The starting design was an 88-residue helical minibinder placed against ClpS, the ATP-dependent Clp protease adapter from the Rhizobium/Agrobacterium group. The effects described here, like the structures, come from a prediction model and may not match real binding.

Target sequence: MRDNDTVLKPKKQTELKLDKPKLYKVILHNDDYTPREFVTLVLKVVFRMSEETGYRFMMTAHKLGSCVIVVCAKDIAETKVTEAMDLAKSRDFPLMFTAEPEE

Starting binder sequence: SEERREIVNDLRRLIQKLKRGSPDADDEIKRIVKKLERKAERAKDDSASSRRFKAILRLLIRAFKRYLHSGDRRVLIRALRFAIDRLQ

Predicted starting complex, target first:
């Protein structure tokens, strides 16, 4: 009786129907118009980064053209991308983020 | 401006082709990229408006080039809608 409650279930190898949540990359795209301080501010406010972490992502995008700043569920990625670009639009900045499938 | 309106119209038509899966979409993209590259080269850096316009063109050109390698229509369409919104 108690053995059923304490038996560790074997890990099942199921076919492709065992869906992992599909993850999305949020990508920050560099532009040569939006001020660096504003990019860092968006990363702090929308993505809850520290000043240091936001600055490093901003500089990486500046150096490489773009960078992945977070990987998360689709709904979260799309919400944050929309929030970030709405904030940038309010200041007439062409700051672009995209949410792209990780694989 | 007339130039911005022309670009917006090109992008809107391209979005419809991408949604329909039109077989000539990639050829249209190549034509638009060449046009945008010429416009970005000719754009002056002498005003905030001109620098902003050039930045948007460069974002578009990069998005198109990524699409020609990846084929991800949804990501491209979102970048096109972004540009349309910012150019109006």
């Amino acid at each position: 009786m108690r053995d059923n409650d304490t038996v560790l279930k074997p890990k099942k190898q199921t076919e492709l129907k065992l869906d992992k949540p599909k993850l999305y990359k949020v990508i920050l795209h560099n532009d040569d118009y939006t001020p660096r301080e504003f990019v860092t501010l968006v990363l702090k406010v929308v993505f809850r980064m520290s000043e240091e972490t936001g600055y490093r992502f901003m500089m990486t995008a500046h150096k490489l053209g773009s960078c992945v700043i977070v990987v998360c569920a689709k709904d979260i990625a799309e919400t944050k991308v929309t929030e970030a670009m709405d904030l940038a639009k309010s200041r007439d900045f062409p700051l672009m983020f995209t949410a792209e499938p990780e694989e | 401006s007339e130039e911005r309106r022309e670009i917006v119209n090109d992008l809107r038509r391209l979005i419809q082709k991408l949604k329909r899966g039109s077989p000539d979409a990639d050829d249209e993209i190549k034509r638009i990229v060449k046009k945008l590259e010429r416009k970005a080269e000719r754009a002056k850096d002498d005003s905030a408006s001109s620098r902003r316009f050039k930045a948007i063109l460069r974002l578009l050109i990069r998005a198109f080039k990524r699409y020609l390698h990846s084929g991800d229509r949804r990501v491209l369409i979102r970048a096109l809608r972004f540009a349309i919104d910012r150019l109006q």

The binder met the target through its third and fourth helices. On helix 3, R52, R58 and R66 formed salt bridges with target D92, D32 and E100, respectively, while I56 and L59 rested on target P94 and M96. On helix 4, F82 lay against target M85, P94, L95 and M96. Each mutant was compared with the baseline, the best design up to that point.

## Mutant 1: V75Q

Binder V75, on helix 4, packed against target E100. Replacing it with glutamine was predicted to boost binding, and V75Q entered the baseline.

Q75 kept that contact and added a hydrogen bond to the backbone of target A99. Its amide offered a polar group that valine lacks, which probably outweighed the loss elsewhere of contacts including binder R66's salt bridge.

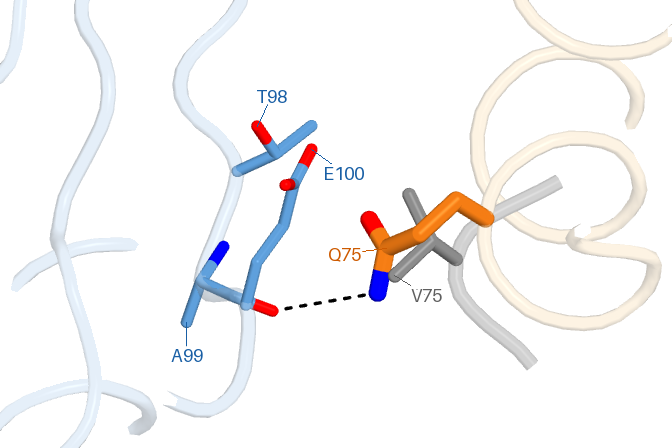
V75Q beside target T98, A99 and E100, with the old side chain gray, the new one orange and target residues blue. Throughout, dashed lines are the polar contacts of just the one model drawn; only those that persist from model to model count as bonds in the text.

## Mutant 2: R52K and R86F

Binder R52 touched target Y33 and P94 and held target D92 through a salt bridge and a backbone hydrogen bond. Binder R86 hydrogen-bonded to the backbone of target M85 and F93, but lay against the similarly charged K89. Together the mutations were predicted to boost binding, and both were carried forward.

K52 retained Y33 and the salt bridge, while F86 spread over target K89, D92, F93 and P94. Trading charge repulsion for aromatic packing plausibly helped, although neither mutation was tested alone.

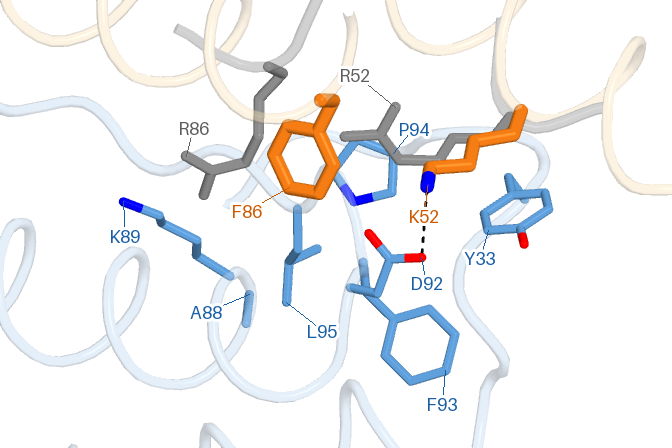
R86F and R52K with target Y33, K89 and the D92 to L95 loop.

## Mutant 3: F82L

In this baseline, binder F82 nestled against target M85, K89, P94 and L95. Leucine was predicted to diminish binding greatly, so phenylalanine stayed.

L82 reached only M85, and binder Q75 lost its backbone hydrogen bond. A shorter, branched side chain apparently could not span the surface that the flat ring had covered.

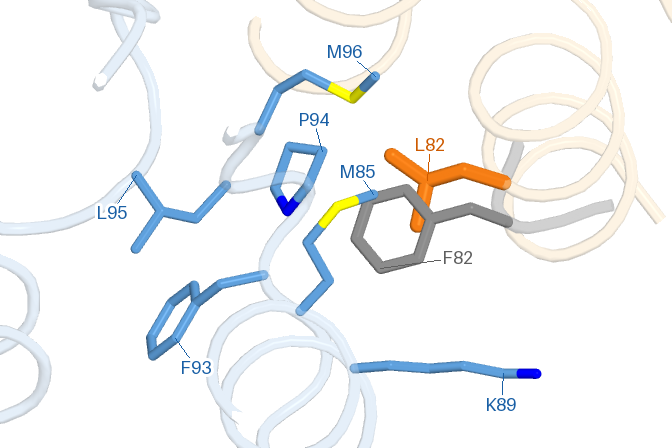
F82L among target M85, K89 and F93 to M96.

## Mutant 4: R58K

Binder R58, on helix 3, paired with target D32. Predicted binding was essentially unchanged with lysine, and the baseline stood. K58 formed the same salt bridge, suggesting that either positive side chain could serve.

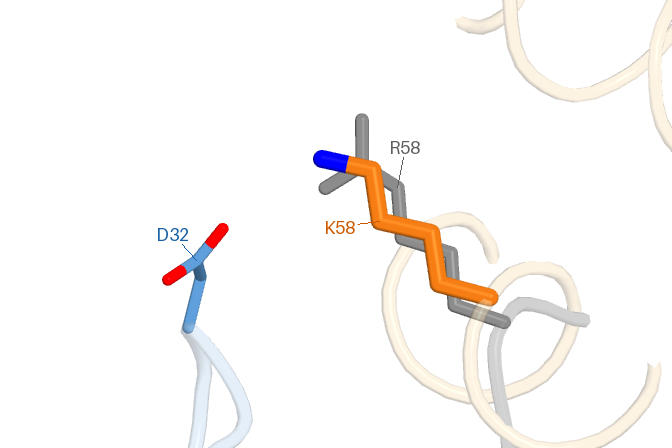
R58K next to target D32.

## Mutant 5: K52Y

Binder K52 leaned on target Y33 and formed a salt bridge with target D92. This mutation was predicted to diminish binding sharply and was discarded.

The mutant could not be placed reliably on the target, so its contacts were unknown. Tyrosine lacks the charge shared by arginine and lysine, a likely cause, though its bulky ring may also have fitted poorly.

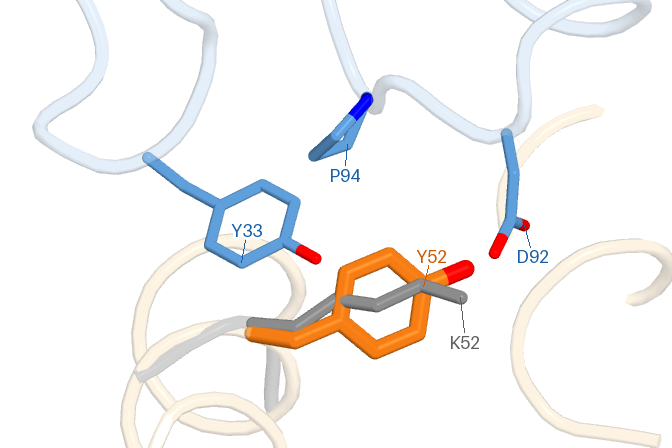
K52Y laid onto the baseline's pose, near target Y33, D92 and P94.

## Mutant 6: F82M

Methionine replaced the binder ring that lay against target M85, K89, P94 and L95. It was predicted to diminish binding by a large margin, and F82 was retained.

Like leucine, M82 touched only target M85. Hydrophobicity alone seemed insufficient here, even in a long, flexible side chain.

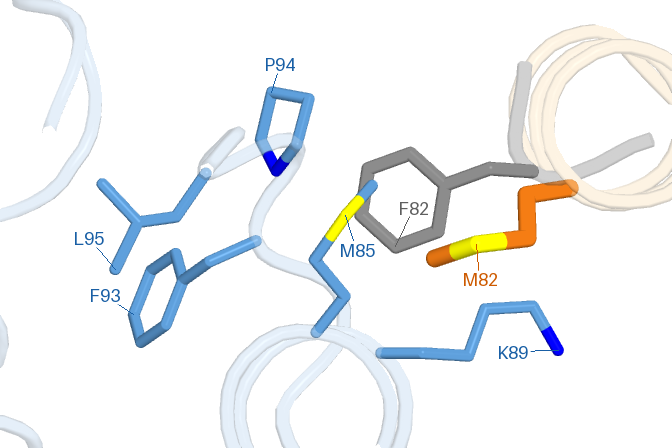
F82M with target M85, K89, F93, P94 and L95.

## Mutant 7: R66T

In the baseline, binder R66 touched target H29 and again formed a salt bridge with target E100. Threonine was predicted to leave binding about the same and was not adopted.

T66 packed on target T98 and E100 and hydrogen-bonded to the latter. The salt bridge therefore looked replaceable.

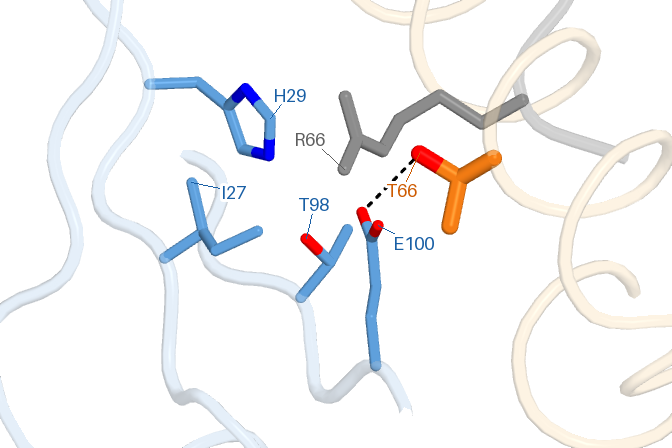
R66T facing target I27, H29, T98 and E100.

## Mutant 8: R66V and A83F

Binder R66 lay between target H29 and E100, whereas binder A83, on helix 4, had no lasting contact with the target. The pair of mutations was predicted to boost binding and joined the baseline.

V66 rested on E100, and F83 reached target M96. Binder A63 also gained contact with M96, and binder K52 hydrogen-bonded to the backbone of target D92. Fuller burial of the nonpolar methionine was a plausible explanation, but the gain could not be assigned to either mutation alone.

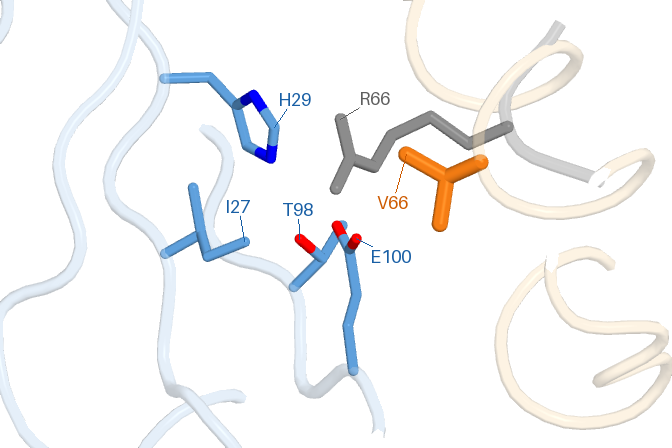
R66V with target I27, H29, T98 and E100.

## Mutant 9: D85Y

Binder D85 lay against target K89. With tyrosine in its place, predicted binding hardly moved, and the aspartate stayed. Y85 packed on the same lysine, suggesting that a negative charge was dispensable here.

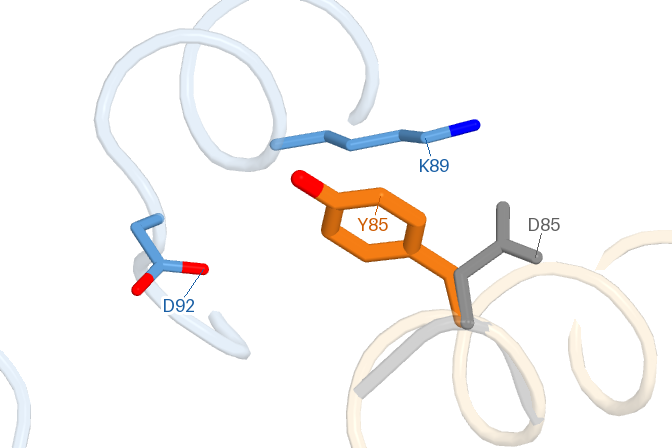
D85Y near target K89 and D92.

## Mutant 10: R62K and V66M

Binder R62 packed on target H29 and M96, and binder V66 on target E100. The combined mutations were predicted to make little difference to binding, so neither was kept.

K62 hydrogen-bonded to target H29 and the backbone of G65, while M66 touched target H29 and T98. These gains may have been offset because binder positions 62 and 63 both lost contact with M96.

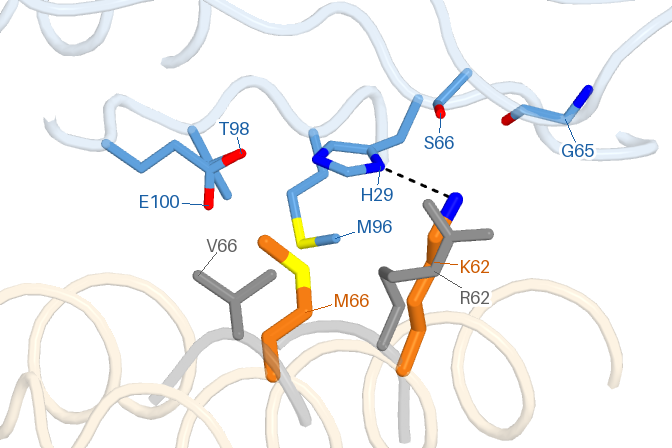
R62K and V66M with target H29, G65, S66, M96, T98 and E100.

## Mutant 11: R78M and F86L

Binder R78 only grazed target T82, while binder F86 covered target K89, D92, F93 and P94. Binding was predicted to hold steady, and the baseline was left alone.

M78 reached target M85, and L86 kept the loop contacts but lost K89. Leucine seemed an adequate cover for the loop, unless the new methionine masked a small cost.

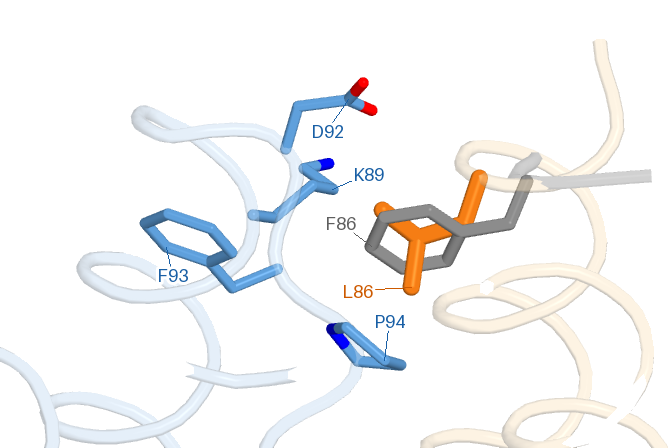
F86L against target K89, D92, F93 and P94.

## Mutant 12: F82Y

This mutation added a hydroxyl to the binder ring that touched target M85, K89, P94 and L95. Predicted binding stayed level, and phenylalanine remained.

Y82 preserved that packing and hydrogen-bonded to the backbone of target F93 and L95. Keeping the ring probably explained the tolerance. The new bonds may merely have repaid the cost of stripping water from the hydroxyl.

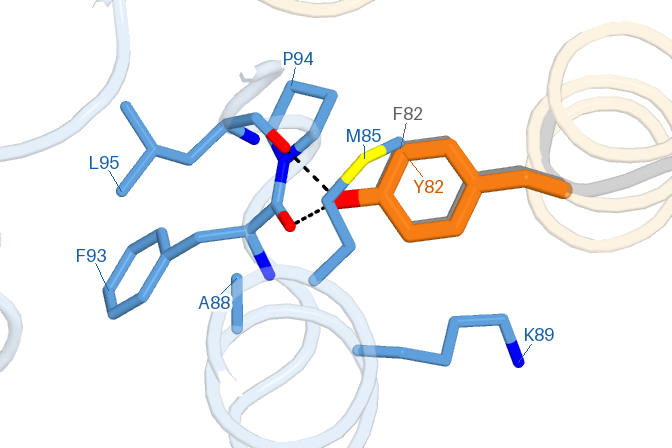
F82Y surrounded by target M85, A88, K89 and F93 to L95.

## Mutant 13: I32L and K39M

Binder I32 and K39, both on helix 2, made no persistent contact with the target. The mutations were predicted to have little effect on binding and were dropped. Neither replacement engaged the target, consistent with this helix lying outside the interface.

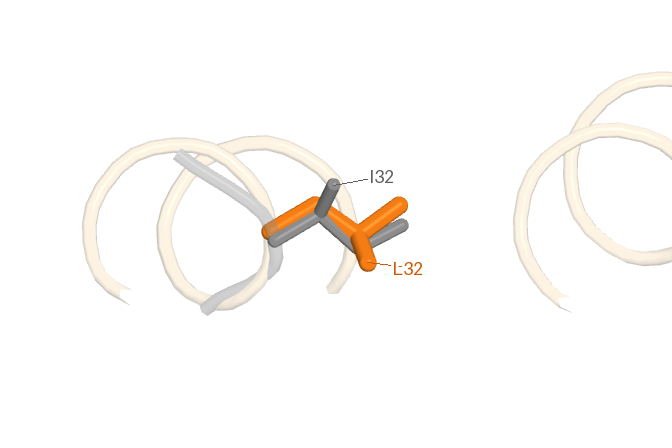
I32L, with no target residue close enough to be drawn.

## Mutant 14: R62M

Binder R62 rested on target H29 and M96. Methionine gave about the same predicted binding and was not carried forward. M62 touched both residues too, so the arginine had probably contributed more through its long side chain than through its charge.

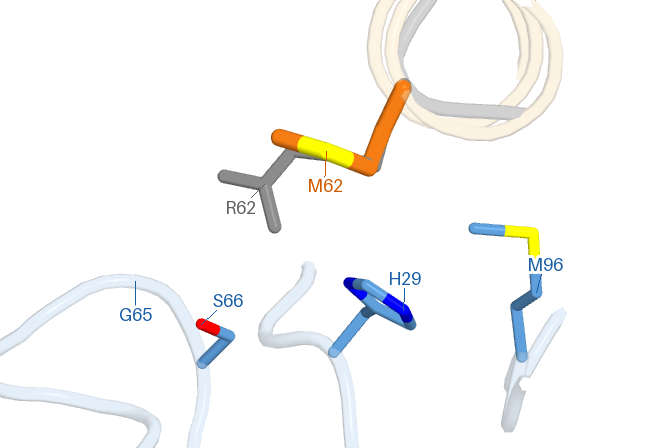
R62M beside target H29, G65, S66 and M96.

## Mutant 15: D72R and R78Y

Binder D72, in a loop, sat near the similarly charged target E78, and binder R78 just brushed target T82. No appreciable change in binding was predicted, and the baseline stood.

R72 formed a salt bridge with target E78, packed on Y24 and hydrogen-bonded to the A99 backbone. Y78 packed on target T82 and M85 and hydrogen-bonded to target D86. The contacts did not explain the lack of gain.

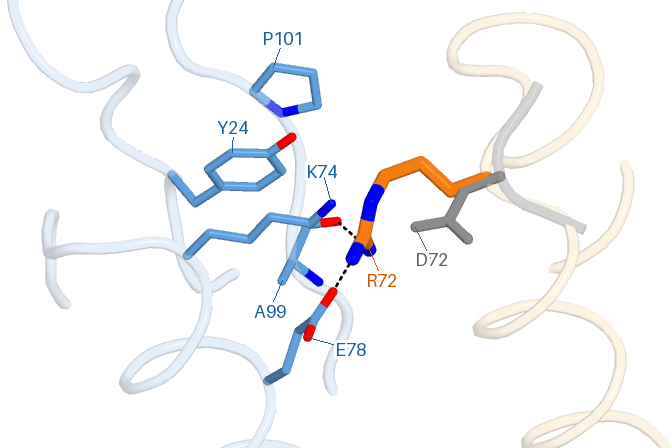
D72R with target Y24, K74, E78, A99 and P101.

## Mutant 16: I7V and F82H

Binder I7, on helix 1, had no regular target contact, while binder F82 lay against target M85, K89, P94 and L95. Predicted binding was much the same with both mutations, and neither was adopted.

V7 stayed out of the interface. H82 packed only on target M85 but hydrogen-bonded to the L95 backbone, and binder F83 gained contact with target P94. These additions may have compensated for the smaller ring. Histidine and tyrosine were both tested with F83 present, unlike leucine and methionine, so that comparison was imperfect.

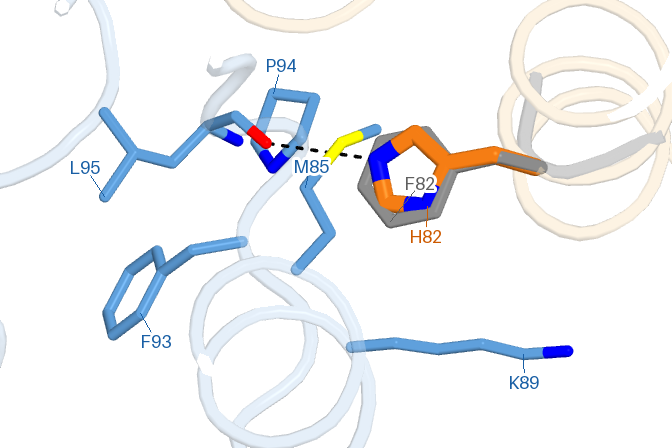
F82H with target M85, K89, F93, P94 and L95.

## The final design

The best design was mutant 8, carrying R52K, R66V, V75Q, A83F and R86F. Its interface was modelled with confidence, and it was predicted to bind far better than the starting design.

Final binder sequence: SEERREIVNDLRRLIQKLKRGSPDADDEIKRIVKKLERKAERAKDDSASSRKFKAILRLLIRAFKVYLHSGDRRQLIRALRFFIDFLQ

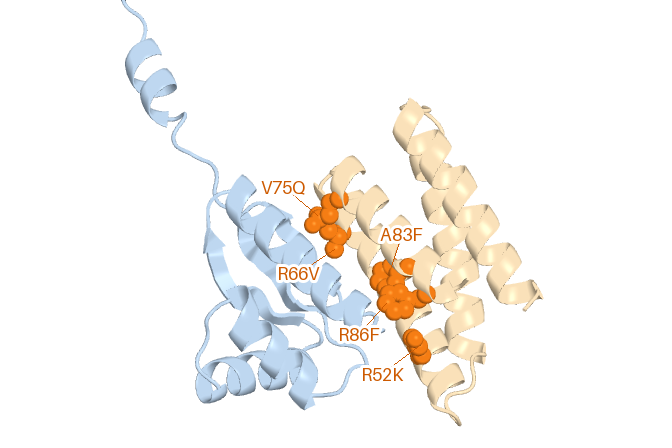
The final complex, with the target pale blue, the binder pale orange and side chains that differ from the start as orange spheres.

## What the target wants

The predictions favored nonpolar cover over target M85, K89 and the stretch from D92 to M96. Binder position 82 did best with an aromatic ring, supported in the final design by phenylalanines at 83 and 86 and by I56, L59 and A63.

Around that core, they favored positive side chains at binder positions 52 and 58, facing target D92 and D32, and glutamine at 75, reaching the backbone of target A99. Binder positions 62, 66 and 85 tolerated varied chemistry, and extra polar contacts did not reliably help.

The changes to avoid were leucine or methionine at binder position 82 and tyrosine at 52. More tentatively, the predictions also argued against a positive charge at binder position 86, beside target K89.